The target was a peptidase S24/S26A/S26B/S26C domain-containing protein from Actinomycetes, possibly a single domain of the full protein. Its binding site consisted mainly of strands and loops, where hydrophobic side chains lay among many arginines.

Target sequence: MVGRVFRTRVTGHHRGWRAVTVRGPSMSTALSDDDVVLARFGRSARPGDVVLVRWPARPDQLSVKRAVRPEGALWWVEGDNPFGSTDSRTLGPAEVVAVVTRRLWPRPRRL

The binder was an antibody Fv, and it began as: VH: QITLKESGPTLVKPTQTLTLTCTFSGFSMSTEGAVVSWIRQPPGKALEWLALIFANDFTVNNPSLKSRLTVTKDTSKNQVVLTMTNMDPVDTATYYCARINDDDYFDYWGQGTLVTVSS VL: DIQMTQSPSSLSTSVGDRVTITCRASQGIDKYLAWYQQKPGKAPKLLIYEASNLQSGVASRFSGSGSGTDFTFTISSLQPEDVATYFCQQYLDDDLTFGQGTKLEIK

In silico complex, binder last:
């Protein structure tokens, strides 16, 4: 099971509020495939935040993960699903590009 | 040159539905990730954020007003529409539309329209 | 919700005086704070973003400072055209909230 949740093209200039579709199961049960979430690009993460990350090894792919701890300018991140996440345990630390603050659809919920 | 302008009725009776249109120019919601929001200000009181809409048509509503609010857009006409049901005299306010920029604050506002809810 | 409390609620002072208005957030908002000017019957106008950055086209007599919970807005030398209500707004949290405003008048 691959932990990639969402595929998008993101530049270093992306800022502001975005509605983003989750792909894949890695954030179960906090988020499910096809959930739409509010992402705040350009925000600093804190431990425990749900975040969008870019992997140094896979720069064209964004993933939704949980921020665990900072590691320099990068973050150690893990999926909430213990059985279905490819995350920092395999790929090392990642760049946080956005903080995910709530689900917008199917039912609104703060994260 | 970025501008926004609110239009719609200025007098509404209790229980009626209010529909307001924000017409904007100088930016597009089809390709830029712009966010348009509705805000109101009751006479002599603080501004209250109501709702916003993204370029991809998803919305966020102020939970205190929850199912009363619907926001839609027509990208080809550069319009965003607020619908607010079951109006009450406490909803009397000046209603604004405004743009949230890429840095998350309101950089351009419409002139506002006063909506009075009265029998 | 993050509550924004402004002080004072009104202020009357003289042309040329230094004006100071404060805004306090009920929890830390880092520097995600904006200041607006609203003249009677007009839309709000953005003056300051990120607590201290002057918006393009805004006079240099306006400034802002602070982070976390305590923020200050300053007019270094009050001009007649600065008669307005000033209010802060936090944008850390998605549920955007505004201060109650400070009405500024000239004696």

All structures and binding effects described here were computed, and none was measured. Residues were numbered sequentially along each chain, not by an antibody scheme. Binder residues carry a VH or VL label, and unlabelled residues belong to the target. Each mutant was compared with the parent sequence, meaning the best design up to that point.

In the starting model, CDR-H2 lay against the strands bearing Trp17, Ala19 and Leu38. CDR-H3 reached the loop at Arg15 and Gly16, while CDR-L3 faced Arg40, Arg43, Arg102 and Arg110.

## VH I100M and VL D94E

Combining VH I100M with VL D94E gave a far poorer predicted binder. VH Ile100 had only grazed Trp17, whereas VL Asp94 in CDR-L3 had formed salt bridges with Arg40 and Arg102, hydrogen-bonded to Thr101 and packed against Trp17 and Leu38. The mutant could not be placed reliably, so its contacts were unknown. Glutamate keeps the charge but may have been too long for this niche, although the methionine could also have contributed.

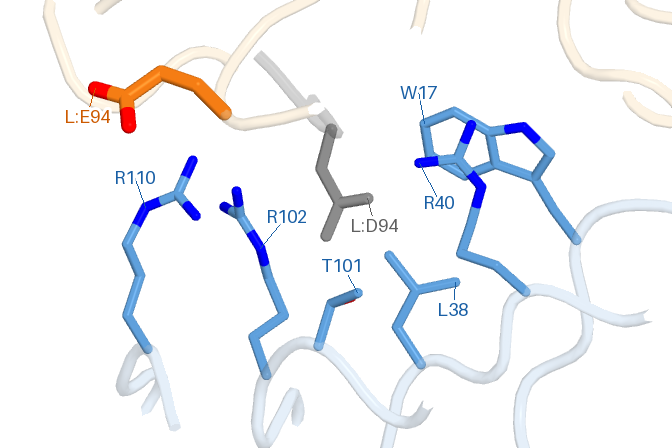
VL D94E is overlaid on the parent pose near Trp17, Arg40, Thr101 and Arg102, with the old side chain gray, the new one orange and target residues blue. The close-ups each come from a single predicted structure, whose polar contacts are dashed; only those that persist from model to model count as bonds in the text.

## VH D102W

VH D102W was predicted to be strongly deleterious. In CDR-H3, VH Asp102 had rested against Arg15 and shared a backbone hydrogen bond with Gly16. No dependable binding geometry emerged for the tryptophan, which may have been too bulky here and also removed a negative charge beside an arginine.

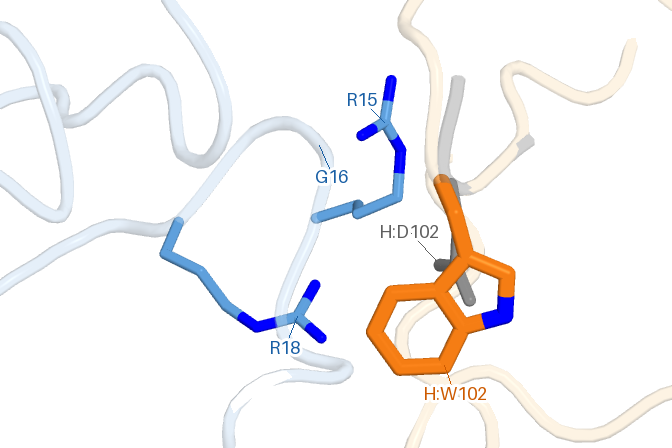
VH D102W is superimposed on the parent pose beside Arg15, Gly16 and Arg18.

## VH G33I

The VH G33I mutant was a much poorer predicted binder. VH Gly33, in CDR-H1, had made only glancing contact with Trp17 and Arg18, and the mutant's placement was uncertain. Glycine needs little room and permits unusual backbone angles, so a branched isoleucine plausibly crowded or reshaped the loop.

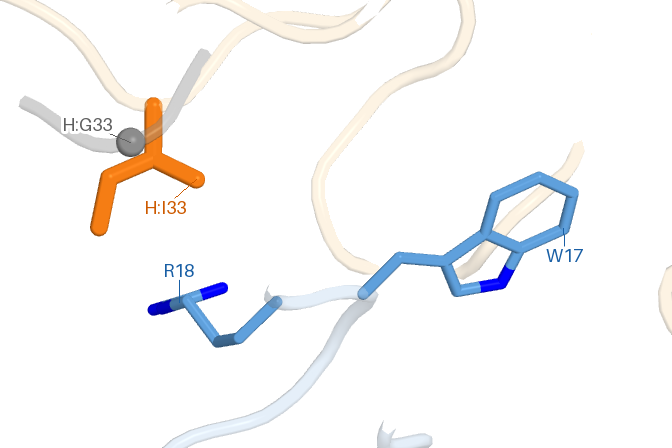
VH G33I is shown with Trp17 and Arg18.

## VH D103W and VL D93Q

Together, VH D103W and VL D93Q were predicted to be highly deleterious. VH Asp103 had formed a salt bridge with Arg15, and VL Asp93 with Arg110. Neither replacement could pair ionically with these loop arginines, and the complex was not modelled with confidence. Lost attraction was a likely cause, but the cost could not be divided between the mutations.

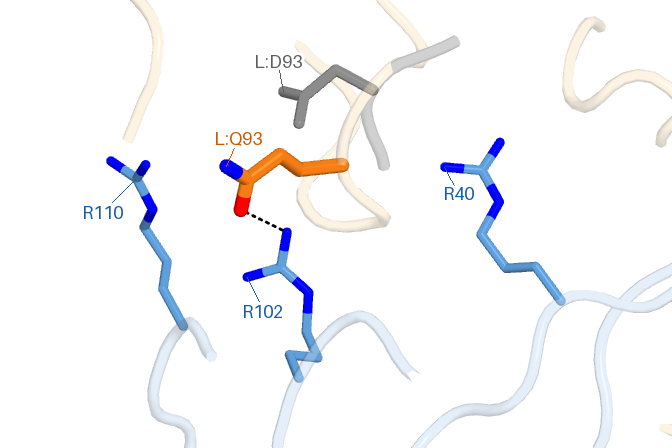
VL D93Q appears alongside Arg40, Arg102 and Arg110.

## VH I100Y and VL D94Q

The mutant carrying VH I100Y and VL D94Q was a far poorer predicted binder. It had no trustworthy pose. Glutamine removed the charge that VL Asp94 had offered Arg40 and Arg102, while tyrosine added bulk where VH Ile100 had skimmed Trp17. Both replacements of VL Asp94 suggested a need for a short acid, though neither was tested alone.

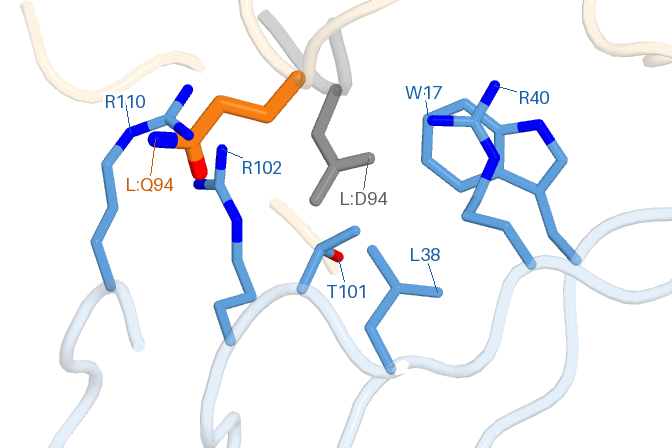
VL D94Q is laid onto the parent pose among Trp17, Leu38, Arg40, Thr101 and Arg102.

## VL L96R

A strongly deleterious effect was predicted for VL L96R. VL Leu96 in CDR-L3 had provided a nonpolar surface for Trp17. The arginine's contacts could not be established, but a positive charge probably suited neither that packing role nor the arginine-rich surroundings.

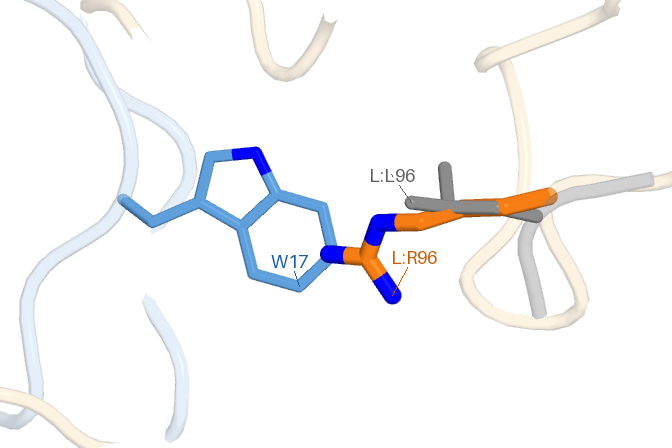
VL L96R is overlaid on the parent pose next to Trp17.

## VL Y91R

VL Y91R produced a much poorer predicted binder. VL Tyr91 had hydrogen-bonded to Arg40 and Arg43 through its backbone. Such bonds can in principle survive a side-chain change, yet no convincing complex was obtained. The new arginine may have repelled those of the target, or the tyrosine ring may have been supporting the shape of CDR-L3.

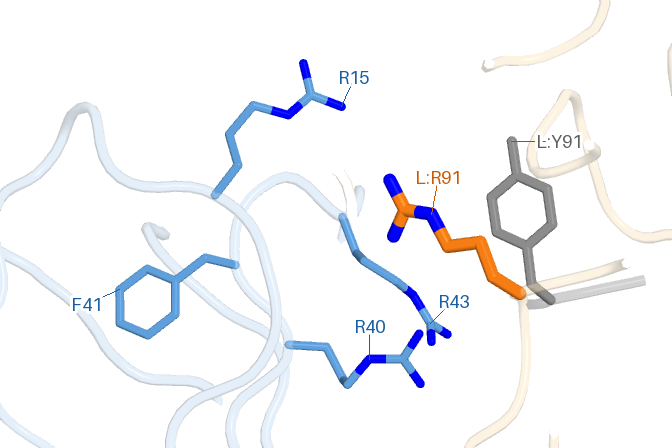
VL Y91R is shown with Arg15, Arg40, Phe41 and Arg43.

## VH F54Y and VL D93G

Pairing VH F54Y with VL D93G was predicted to be severely deleterious. VH Phe54 in CDR-H2 had packed against Trp17, Arg18, Ala19, Leu38 and Leu104, and tyrosine added a hydroxyl beside this largely nonpolar patch. Glycine removed the VL Asp93 side chain that had paired with Arg110 and may have loosened CDR-L3. Either mutation could have been responsible, and the model was too uncertain to show new contacts.

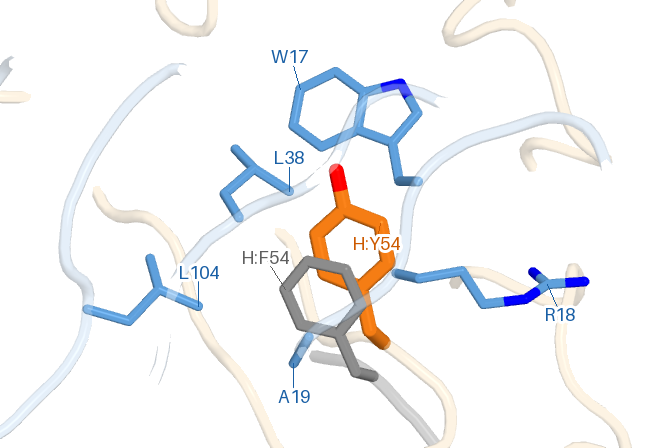
VH F54Y is superimposed on the parent pose near Trp17, Arg18, Ala19, Leu38 and Leu104.

## VH V35W

With VH V35W, the Fv became a far poorer predicted binder. VH Val35 in CDR-H1 had lain just within reach of Trp17. The mutant lacked a reliable pose, perhaps because an indole ring could not fit the space of a valine. The starting design therefore remained the parent sequence.

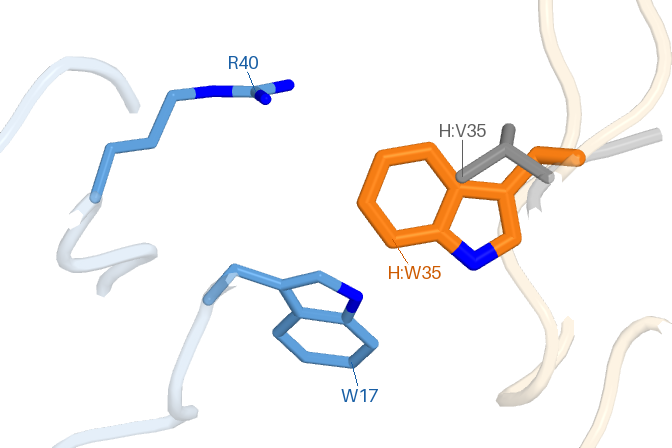
VH V35W appears with Trp17 and Arg40.

## VL L92D

VL L92D was predicted to be beneficial. VL Leu92 had engaged Arg40 and Arg43 through backbone hydrogen bonds. Aspartate kept these and added salt bridges with Arg43 and Arg46, both in a target loop. The gain probably came from matching the side chain to its positively charged neighbors without disturbing the backbone. This mutant became the parent sequence.

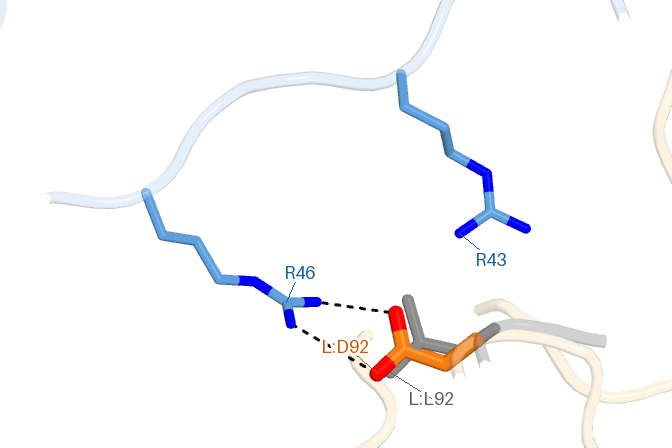
VL L92D is shown beside Arg43 and Arg46.

## VL D95W

The VL D95W mutant was a poorer predicted binder than its new parent. VL Asp95 in CDR-L3 had formed salt bridges with Arg102 and Arg110, whereas tryptophan merely lay against Arg102. An aromatic ring can pack well on arginine, but here that apparently did not repay the lost charge pairing.

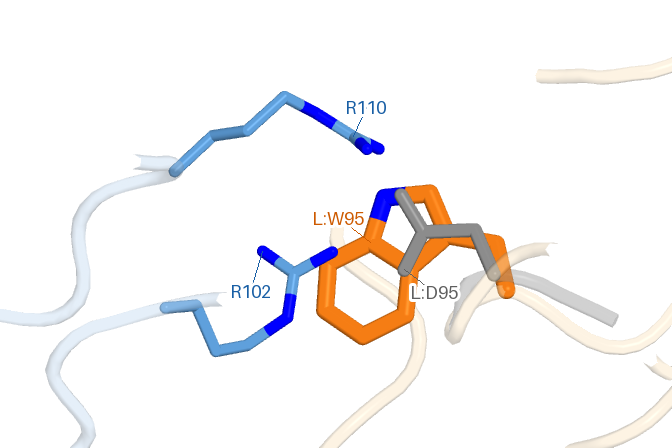
VL D95W is drawn with Arg102 and Arg110.

## VH T59E

VH T59E was predicted to be neutral and was not kept. At this CDR-H2 position, threonine and glutamate alike only brushed Leu104. The added acid found no salt-bridge partner, suggesting that negative charge needed a suitable location to help.

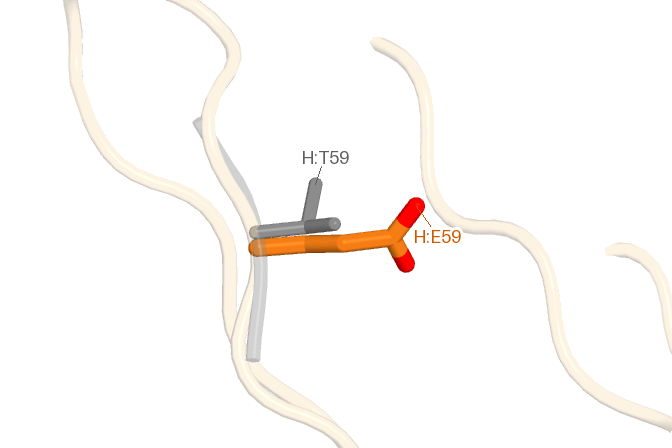
VH T59E is shown with no target residue close enough to be drawn.

## VH D102Y

Introducing VH D102Y gave a poorer predicted binder. Tyrosine preserved the backbone hydrogen bond to Gly16 but lost the packing of VH Asp102 against Arg15. A salt bridge appeared between VL Glu50 and Arg15, evidently without making up the difference. As with tryptophan earlier, a large aromatic seemed less suited to this position than a small acid.

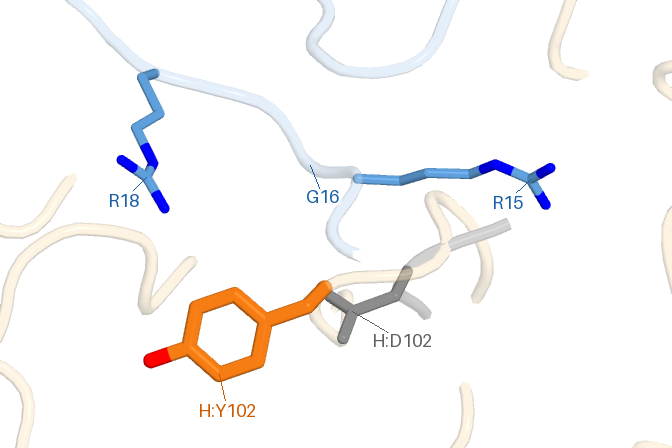
VH D102Y appears near Arg15, Gly16 and Arg18.

## VH D102K and VH D104I

The double mutation VH D102K and VH D104I was predicted to be deleterious. VH Lys102 retained only faint contact with Arg15, Gly16 and Trp17. VH Ile104 still packed against Trp17 and Arg40, but lacked the aspartate's hydrogen bond to Trp17 and its salt bridges with Arg40 and Arg43. Meanwhile, VH Asp103 switched from Arg15 to Arg40, and VL Leu96 lost its packing against Trp17. Making CDR-H3 less acidic was the likely problem, though neither mutation was isolated.

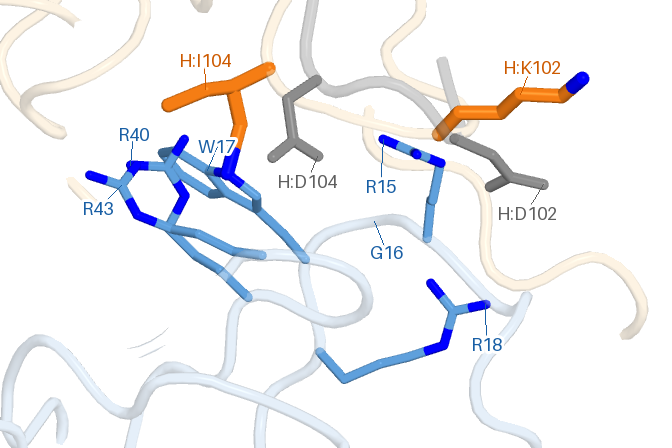
VH D102K and VH D104I are shown with Arg15, Gly16, Trp17, Arg40 and Arg43.

## VH D103Y and VH Y105T

Combining VH D103Y with VH Y105T gave a better predicted binder. VH Tyr103 packed against Arg15 in place of the aspartate's salt bridge, and VL Glu50 in CDR-L2 took over as the ionic partner. Arg15 thus had both an aromatic surface and a countercharge, which may explain the gain. VH position 105 made no consistent target contact before or after, but could have influenced CDR-H3 indirectly, so the credit belonged to the pair. Both mutations joined VL L92D in the parent sequence.

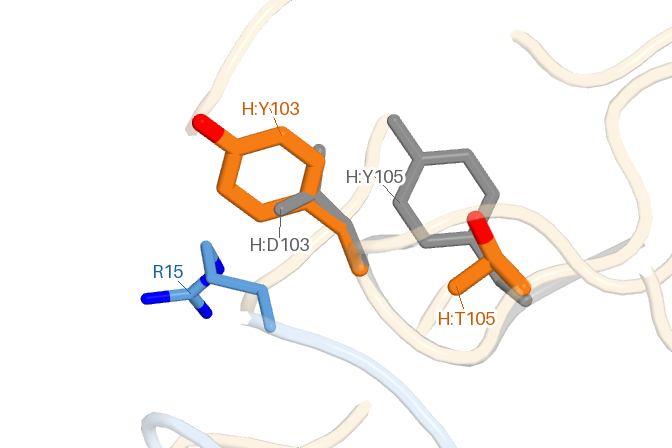
VH D103Y and VH Y105T are drawn with Arg15.

## VH F54L

A beneficial effect was predicted for VH F54L. Where VH Phe54 had spanned Trp17, Arg18, Ala19, Leu38 and Leu104, leucine packed only against Ala19. The hydrogen bond from VH Asn56 to the Ala19 backbone also disappeared, as did the packing of VL Leu96 against Trp17. These contacts did not explain the improvement. The mutation was carried into the parent sequence.

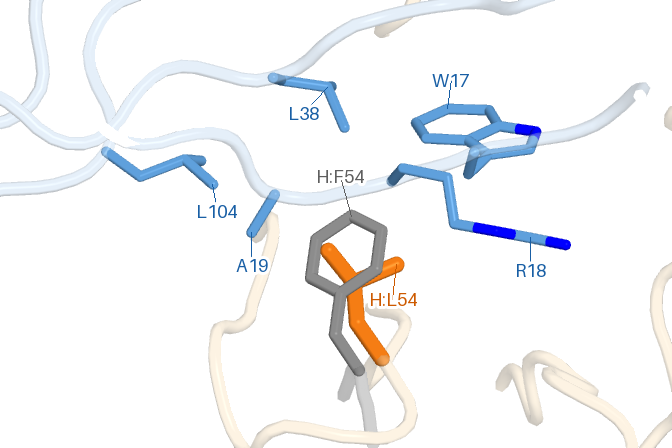
VH F54L is shown among Trp17, Arg18, Ala19, Leu38 and Leu104.

## VH I100Q

The VH I100Q mutant was a comparable predicted binder to its parent. Glutamine packed against Trp17, which isoleucine had scarcely reached. Elsewhere, VL Asp30 gained a salt bridge with Arg46 and VL Tyr32 a hydrogen bond to the Ser44 backbone, while VH Asp104 lost its salt bridge with Arg43. Gains and losses may have cancelled, and the mutation was not retained.

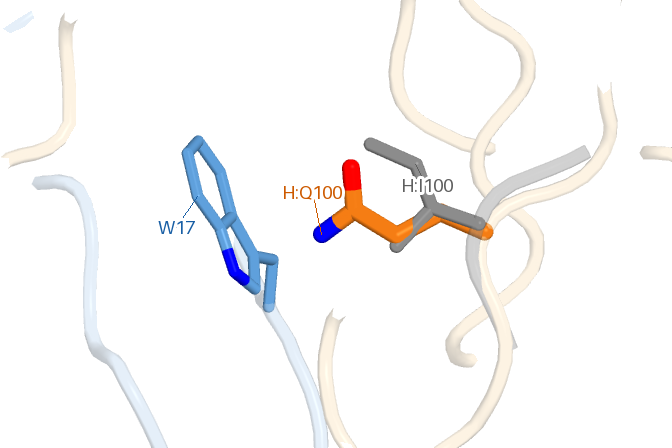
VH I100Q appears next to Trp17.

## VH N56M

VH N56M was predicted to be neutral. In this parent, VH Asn56 of CDR-H2 had only marginal contact with Arg4 and Ala19. Methionine settled against Ala19, but that small nonpolar contact apparently added little, and the parent sequence stayed unchanged.

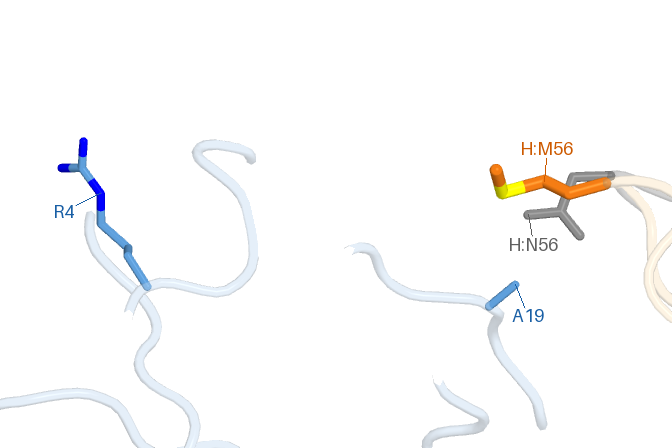
VH N56M is shown with Arg4 and Ala19.

## The final design and what the target favored

The best design carried VH F54L, VH D103Y, VH Y105T and VL L92D. It was a far better predicted binder than the starting design, and its interface was modelled with confidence.

Final sequence: VH: QITLKESGPTLVKPTQTLTLTCTFSGFSMSTEGAVVSWIRQPPGKALEWLALILANDFTVNNPSLKSRLTVTKDTSKNQVVLTMTNMDPVDTATYYCARINDYDTFDYWGQGTLVTVSS VL: DIQMTQSPSSLSTSVGDRVTITCRASQGIDKYLAWYQQKPGKAPKLLIYEASNLQSGVASRFSGSGSGTDFTFTISSLQPEDVATYFCQQYDDDDLTFGQGTKLEIK

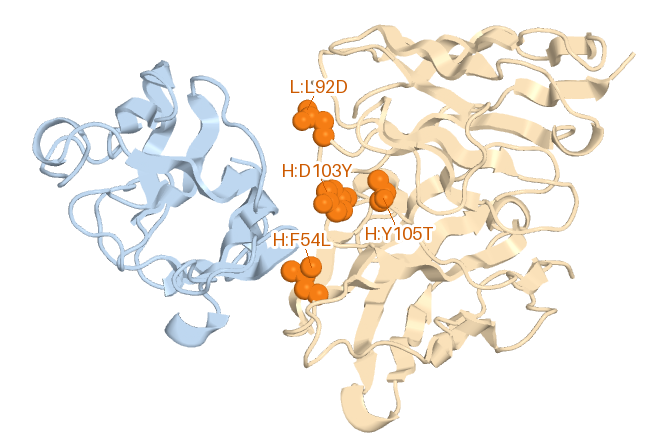
The whole final complex is shown with the target pale blue, the binder pale orange and the side chains that differ from the start as orange spheres.

Above all, the predictions favored acids placed within reach of the target's arginines. In CDR-L3, VL Asp92 paired with Arg43 and Arg46, VL Asp93 with Arg110, VL Asp94 with Arg40 and Arg102, and VL Asp95 with Arg102 and Arg110. VH Asp104 engaged Arg40, Arg43 and Trp17. At VH 103, tyrosine was favored in combination with VH Thr105, with VL Glu50 supplying the charge for Arg15. Aspartate remained preferred at VH 102, although it was not among the final model's steady contacts.

On the strands, the predictions favored nonpolar packing. VH Val35 and VH Leu52 met Trp17, and VH Phe58 covered Ala19, Val36, Leu104 and Trp105, although VH 52 and VH 58 were never varied. At VH 54, leucine was preferred to phenylalanine despite touching less of the target.

The predictions argued against arginine at VL 91 or VL 96, against bulky replacements at VH 33, VH 35 or VH 102, and against trading VL Asp95 for tryptophan. They also discouraged replacing VL Asp93, VL Asp94 or VH Asp104, though that evidence came only from double mutants.